A binder for this site on a putative pterin-4-alpha-carbinolamine dehydratase faced a mixed chemical problem. The largely helical surface set acidic and basic side chains among scattered hydrophobic ones, so covering a nonpolar patch also meant accommodating the charges beside it. All structures and binding outcomes described here came from computation, not from experiment.

The target sequence: MAYMLLDAEAVAREVAKLDGWGLGADGVSISKSFKFASFVEAFGFMAEVALVAEKLDHHPDWSNSYSRVDVTLTTHAKKQLTDRDFRLASAMDEAAARRS

The starting nanobody: QVQLVESGGGLVQAGGSLRLSCAASGRTDILLYMGWFRQAPGKERESVAAINVLGDRTHYADSVKGRFTISRDNSKNTVYLQMNSLKPEDTAVYYCAALFSGPWDDPESYAYWGQGTQVTVSS

Structure prediction before any mutation:
């Protein structure tokens, strides 16, 4: 399973393409909090994203508290950000937008 | 790392149809969307349609909804744009493009581009 490794300039460019994602202080993760109208919408979001995560073989570090989902993405095997993190982030943004 | 080759452009009369193809090669496993943009002389490049290679979701610009259909052959890394009911205002160079992250309709999000194929719709 080959990753596309991203240097710091590429990471900055990819983060700028997204809305609401922040680069972690460690420089190797991105994070976003999603808020939904209800627990059911938050759970539905997570279920939709889980299907994408499984197809990518790339899974978020996330938690759910009621109608909020907090997400951190990183590529643990490489201890950095890769294409998989940004592909999953984009899919999460689309899933959230469908529930807004 | 990803190469895109368009084909299928040409001259057609208004009301006619064309089918564009885009074959992708190289690191296609990193892609999230493949799509089509177009650029008429003197105008900015604009989004036309895109297909999500992971979830088979499709998107269309309002100006082409109901007339154009994007599809993908999962076995060949090839995306098609079926263009029906063509109008003179569809005349443009059509570009295949691919992204691994970002909004489907933002050309600045697309990292990989084909050379373009001319579509001309005569009235």
């Amino acid at each position: 399973m080959a990753y596309m490794l991203l240097d710091a300039e590429a990471v900055a460019r990819e983060v700028a393409k997204l809305d609401g994602w922040g680069l972690g202080a460690d420089g190797v993760s991105i994070s976003k909090s999603f808020k939904f109208a209800s627990f059911v919408e938050a759970f539905g979001f997570m279920a939709e994203v889980a299907l994408v995560a499984e197809k990518l073989d790339h899974h978020p570090d996330w938690s759910n508290s009621y109608s909020r989902v907090d997400v951190t993405l990183t590529t643990h095997a490489k201890k950095q950000l890769t294409d998989r993190d940004f592909r999953l982030a984009s899919a999460m943004d689309e899933a959230a937008a469908r529930r807004s | 790392q990803v190469q895109l080759v368009e084909s299928g452009g040409g001259l057609v009369q208004a009301g006619g149809s064309l089918r564009l193809s885009c074959a992708a090669s190289g690191r296609t496993d990193i892609l999230l969307y493949m799509g089509w943009f177009r650029q008429a002389p003197g105008k900015e490049r604009e989004s036309v349609a895109a297909i999500n290679v992971l979830g088979d979701r499709t998107h269309y610009a309002d100006s082409v909804k109901g007339r154009f259909t994007i599809s993908r052959d999962n076995s060949k890394n090839t995306v098609y744009l079926q263009m029906n009911s063509l109008k003179p205002e569809d005349t443009a160079v059509y570009y295949c493009a691919a992204l691994f992250s970002g909004p489907w309709d933002d050309p600045e999000s697309y990292a990989y581009w084909g050379q373009g194929t001319q579509v001309t719709v005569s009235s």

Numbering ran sequentially along each chain, without an antibody scheme. Initially, the binder's CDR1 lay against target M4, D83, R87 and E94, its CDR2 reached target E48, K55, L56 and R98, and its CDR3 met a stretch including target E14, K17, F86 and S90. Each mutant carried one or more swaps in the binder and was compared with the incumbent, the best design so far.

The first mutant was L31F in CDR1, where the leucine's backbone hydrogen-bonded to target R87. It ranked worse, and the starting design stayed. The phenylalanine could not be placed reliably. Since a backbone bond needs no particular side chain, the original contact did not explain the loss.

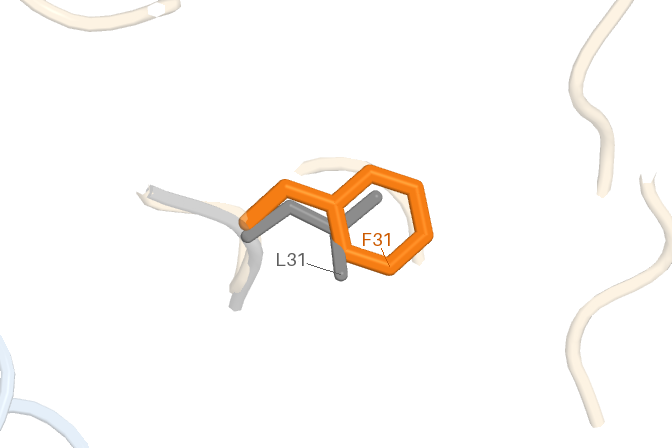
Close-up of L31F, with no target residue near enough to draw; in the close-ups, old side chains are gray, new ones orange and target residues blue. Here and below, any dashes link polar atoms that lie close in one sampled model; some don't hold up in repeat predictions, and the text doesn't count them.

V53W+A111D changed a CDR2 and a CDR3 residue, neither in steady contact with the target. Predicted affinity rose, and this mutant became the incumbent. W53 rested against target K55 and L56, while D111 formed a salt bridge with target K17 despite the nearby target E14. Binder L54 traded its contact with target L56 for side-chain contact with K55, and binder L31 and L54 lost backbone hydrogen bonds. Added nonpolar surface, the charge pair or both could have supplied the gain.

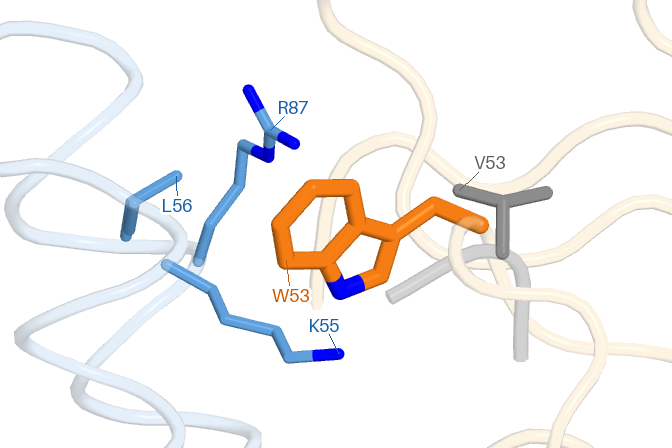
V53W with target K55, L56 and R87.

In CDR3, F100D+S101L replaced a phenylalanine lying on target M4, E14 and D83, and a serine that hydrogen-bonded to target E14 and K17 and touched F86. The mutant was far inferior by the score, with no dependable binding geometry. Aspartate would have brought negative charge to two acids, and leucine lacked the serine's hydroxyl, so either swap was a plausible cause.

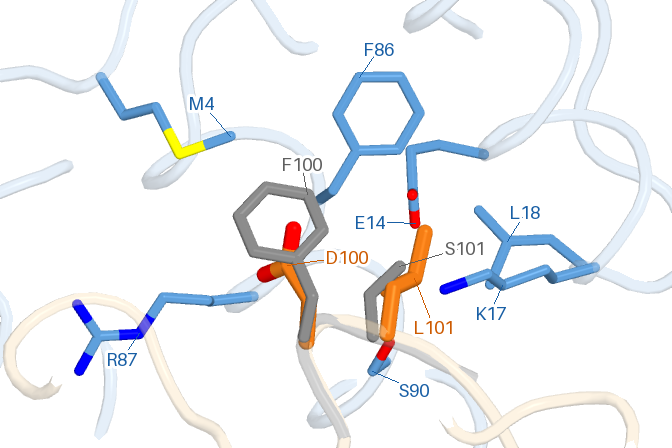
F100D+S101L laid onto the incumbent's pose, with target M4, E14, K17, F86 and R87.

D29Y+I30Y altered CDR1, where D29 made a backbone hydrogen bond to target R87 and I30 nestled against target M4 and D83. It was predicted to bind much more weakly. Neither tyrosine had a trustworthy position; perhaps the rings crowded the loop, though their effects could not be separated.

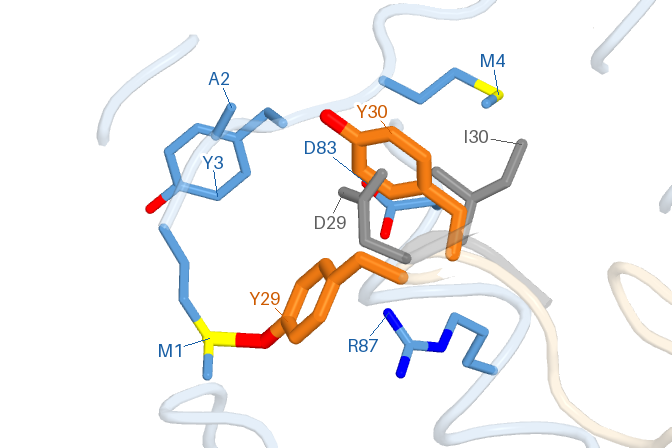
D29Y+I30Y with target A2, Y3, M4, D83 and R87.

I30K changed only the isoleucine touching target M4 and D83. The swap was predicted to be strongly deleterious, and the complex became uncertain. Although lysine might have paired with target D83, the result suggested that this spot preferred a compact hydrophobic group.

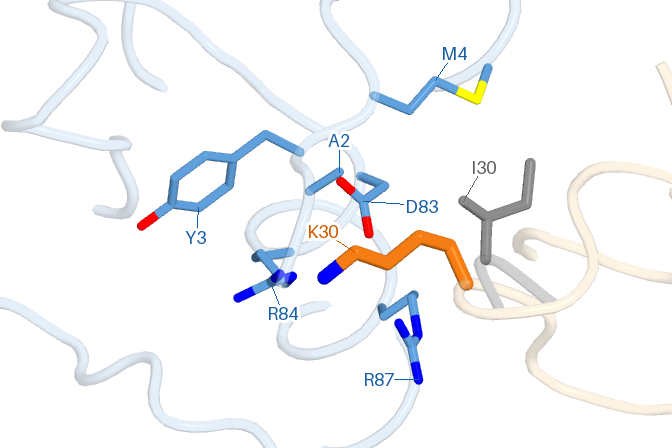
I30K laid onto the incumbent's pose, with target M4, D83, R84 and R87.

D111R reversed the CDR3 charge that paired with target K17 and sat near target E14. Predicted affinity fell. The arginine formed a salt bridge with E14 but approached the like charges of target R13 and K17. The basic neighbours probably outweighed the acidic one, making aspartate the better match.

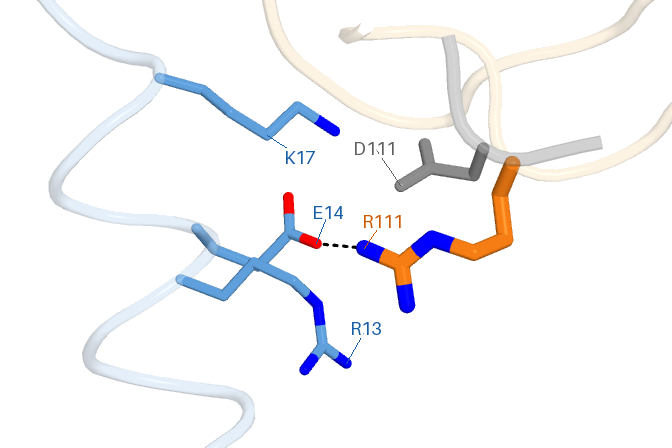
D111R with target R13, E14 and K17.

D29R+L32H paired two CDR1 swaps, at the aspartate whose backbone bonded to target R87 and at a leucine that only grazed target R87 and S90. This mutant ranked far worse and had no reliable pose. Repulsion between the new arginine and target R87 was possible, but the histidine's share was unknown.

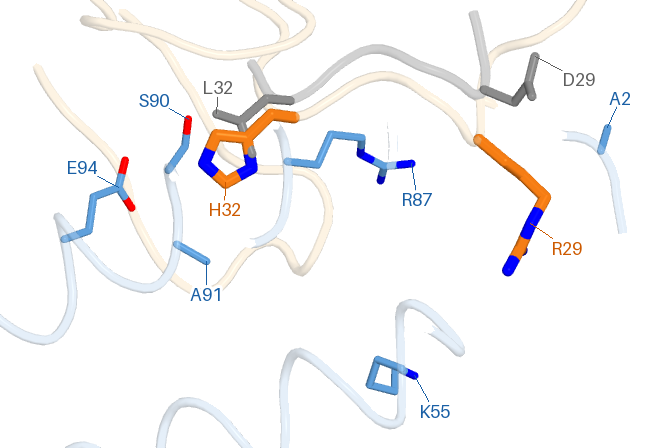
D29R+L32H with target R87, S90, A91 and E94.

S101F removed the serine that hydrogen-bonded to target E14, engaged K17 through its backbone and touched F86. Predicted affinity dropped sharply, and the binding mode was left unresolved. As with the earlier leucine, the likely problem was a larger, nonpolar group where a small hydroxyl had fitted.

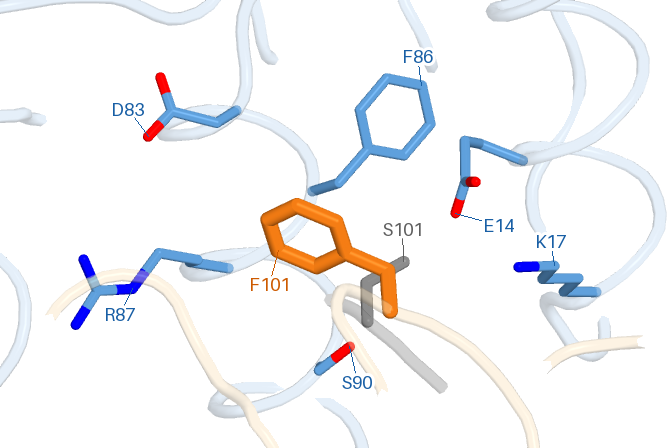
S101F with target E14, K17, F86 and S90.

I30D+R57Q replaced the isoleucine on target M4 and D83 together with a CDR2 arginine that leaned against target R98 despite their like charges. It was much inferior by the score, and neither new residue could be located with confidence. An acid beside target D83 seemed unfavorable, although losing the arginine may also have mattered.

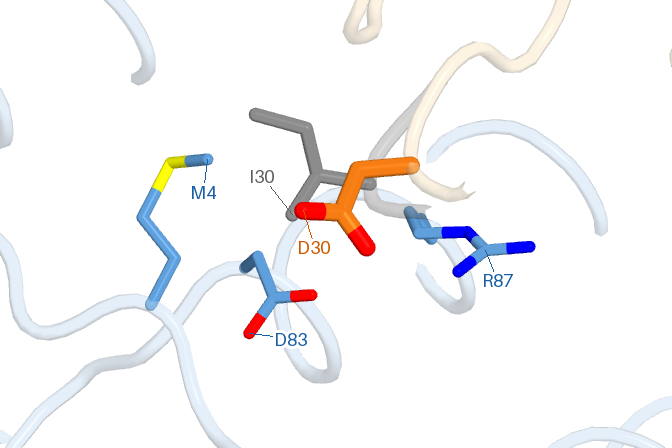
I30D with target M4, D83 and R87.

I30M+G102K changed the same isoleucine and the CDR3 glycine whose backbone hydrogen-bonded to target S90. The pair was predicted to be highly deleterious and gave no well-defined complex. Methionine kept the hydrophobic character but not the branched shape, while lysine added bulk where the backbone approached the target closely. Either could have disturbed the fit.

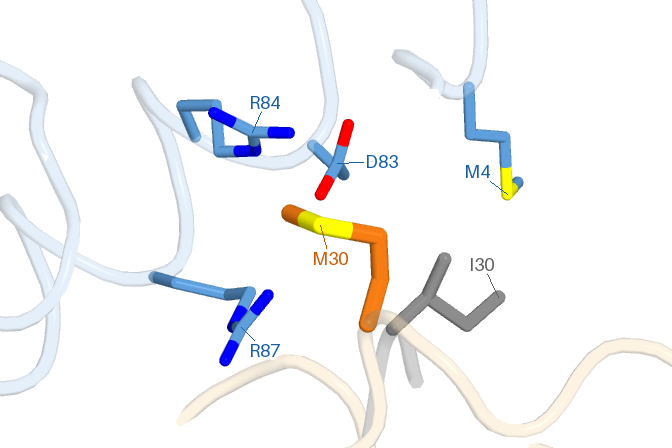
I30M laid onto the incumbent's pose, with target M4, D83, R84 and R87.

L54E+G102S exchanged the CDR2 leucine resting on target K55 and, again, the glycine bonded to target S90. It ranked far worse. With the pose uncertain, there was no evidence of a glutamate-lysine pair. Lost nonpolar contact or too little room for even a serine could have been responsible.

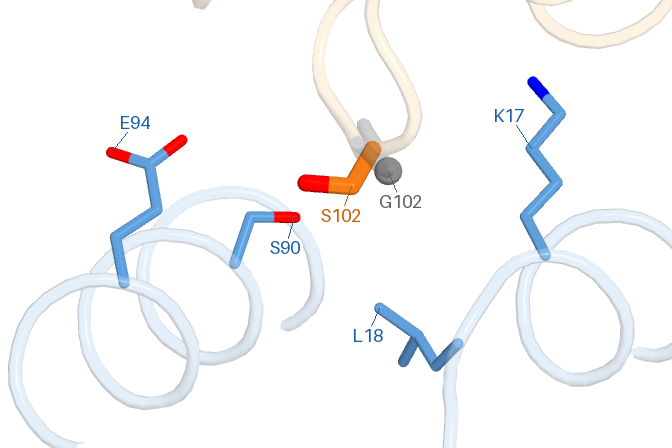
G102S with target K17, L18, S90 and E94.

R57E reversed the charge of the arginine lying against target R98. The mutant was predicted to bind far more weakly, with no settled geometry. Attraction to R98 would have suggested the opposite. However, this arginine had formed a salt bridge with target E48 in the starting design, so nearby acids may have counted for more.

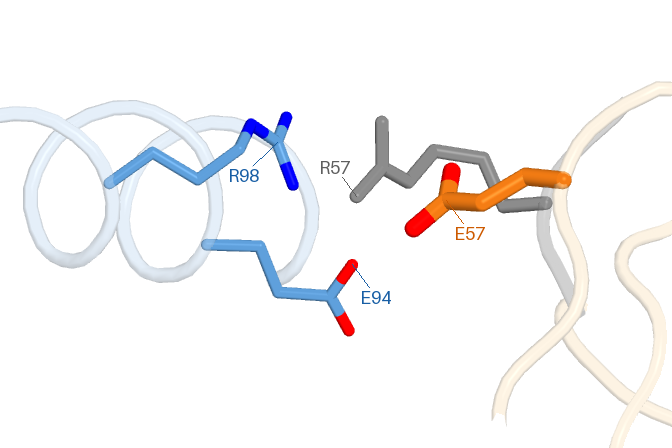
R57E with target E94 and R98.

G55L+P103R replaced a CDR2 glycine lacking steady target contact and a CDR3 proline that brushed target K17. It ranked better and took over as the incumbent. Binder L55 lay against target V52 and K55, and binder L54 regained target L56, whereas R103 found no steady partner. Binder W53 lost its contact with target K55, R57 its packing against target R98, and S101 its backbone bond to target K17. Wider hydrophobic coverage was the likeliest benefit, but neither swap was tested alone.

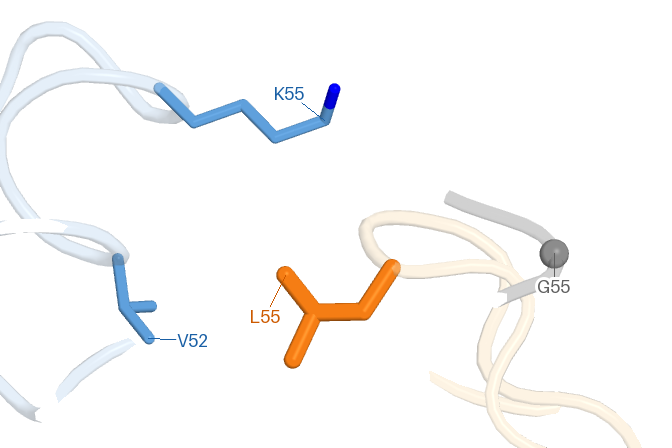
G55L with target V52 and K55, the earlier binder laid onto the mutant's pose.

N52K lengthened a CDR2 residue that had only slight contact with target E94. Predicted affinity fell steeply. The lysine did form a salt bridge with E94, and binder D111 gained one with target R13, but binder L54 lost target L56 and binder R57 lost its pairing with target E48. Accommodating the lysine apparently cost CDR2 more than the new charge pairs returned.

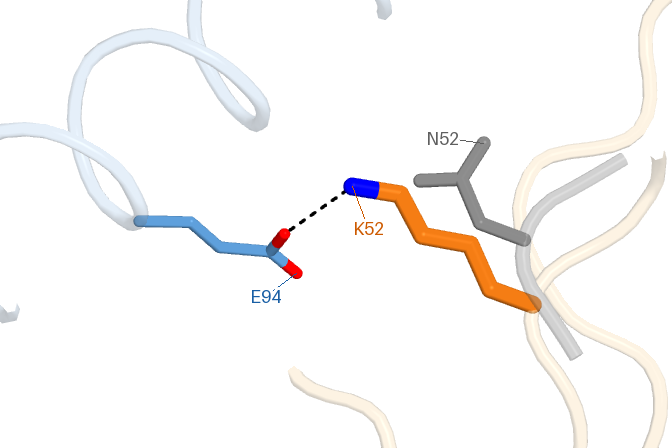
N52K with target E94.

L54Q+S101Q put glutamines in place of the leucine on target K55 and L56 and the serine that bonded to target E14 and touched F86. The mutant ranked much worse and lacked a credible pose. Glutamine could still form hydrogen bonds, so size may have mattered at position 101, though the lost leucine confounded that reading.

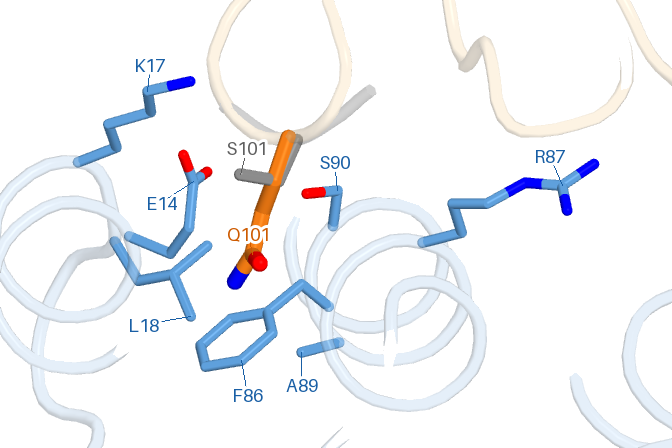
S101Q laid onto the incumbent's pose, with target E14, K17, F86 and S90.

L54I+S109G changed that leucine on target K55 and L56, along with a CDR3 serine whose backbone bonded to target K17. It was inferior by the score. G109 kept that bond, and I54 touched target V52, K55 and L56 and made a backbone bond to K55. Binder H59 and S101 gained hydrogen bonds to target E94 and K17 respectively, while binder Y33 stopped resting against E94. These mostly added contacts did not account for the decline.

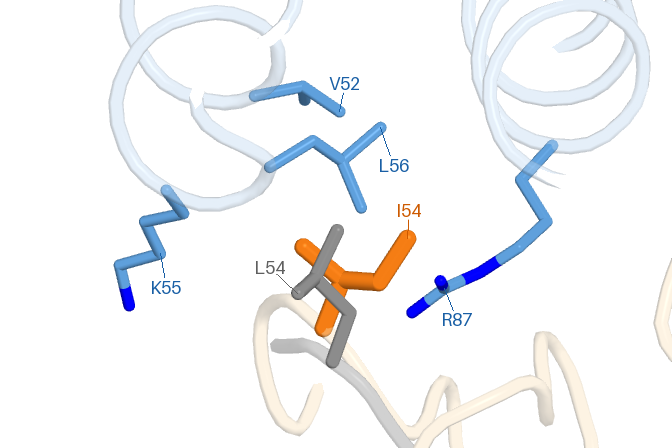
L54I with target V52, K55, L56 and R87.

L32Y enlarged the CDR1 leucine that skimmed target R87 and S90. The swap was predicted to be beneficial and was kept. The tyrosine lay along target S90, A91 and E94, hydrogen-bonding to E94 and to the backbone of A91, although binder R57 lost its salt bridge with target E48. A ring long enough to cover the helix and tipped with a hydroxyl probably suited this partly polar surface.

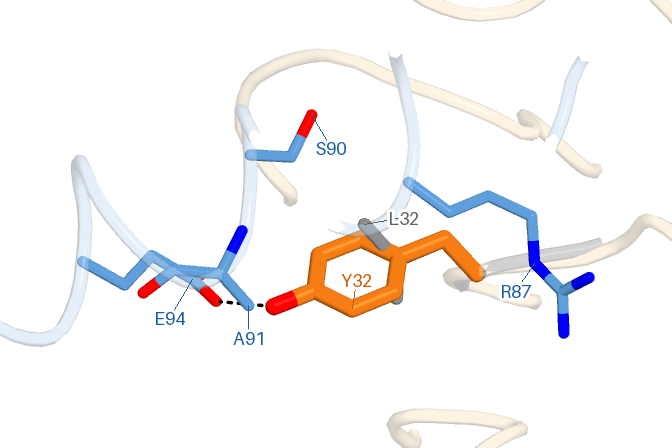
L32Y with target R87, S90, A91 and E94.

The best design overall was therefore V53W+A111D+G55L+P103R+L32Y, which ranked far better than the start and had a confidently predicted interface.

Its sequence: QVQLVESGGGLVQAGGSLRLSCAASGRTDILYYMGWFRQAPGKERESVAAINWLLDRTHYADSVKGRFTISRDNSKNTVYLQMNSLKPEDTAVYYCAALFSGRWDDPESYDYWGQGTQVTVSS

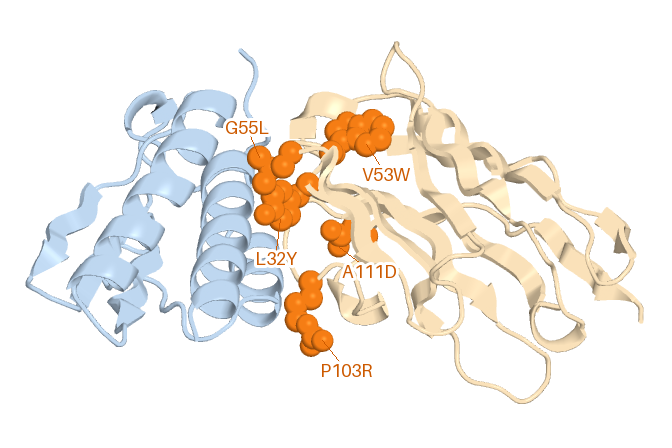
The final complex, with the target pale blue, the binder pale orange and side chains that differ from the start as orange spheres.

The predictions favored a binder that preserved its close-fitting residues and extended contact from loosely engaged positions. In CDR1, that meant a branched hydrophobe at 30 against target M4 and D83, backbone bonds from 29 and 30 to target R87, and tyrosines at 32 and 33 around target E94. In CDR3, it meant aromatic F100 across target M4, E14, D83 and F86, small polar S101 at target E14, glycine at 102 beside target S90, and an acid rather than a base at 111 near target K17. In CDR2, leucines at 54 and 55 covered target V52, K55 and L56. Support for 29, 54, 55, 100 and 102 came only from combined swaps, and binder W53 and R103 ended without steady contacts.

The predictions argued against charge at binder position 30, bulk at 101, phenylalanine at 31, lysine at 52 and glutamate at 57. On this mixed surface, an opposite charge nearby was not enough to justify a swap, and the favored side chains were those that appeared to suit the whole neighbourhood.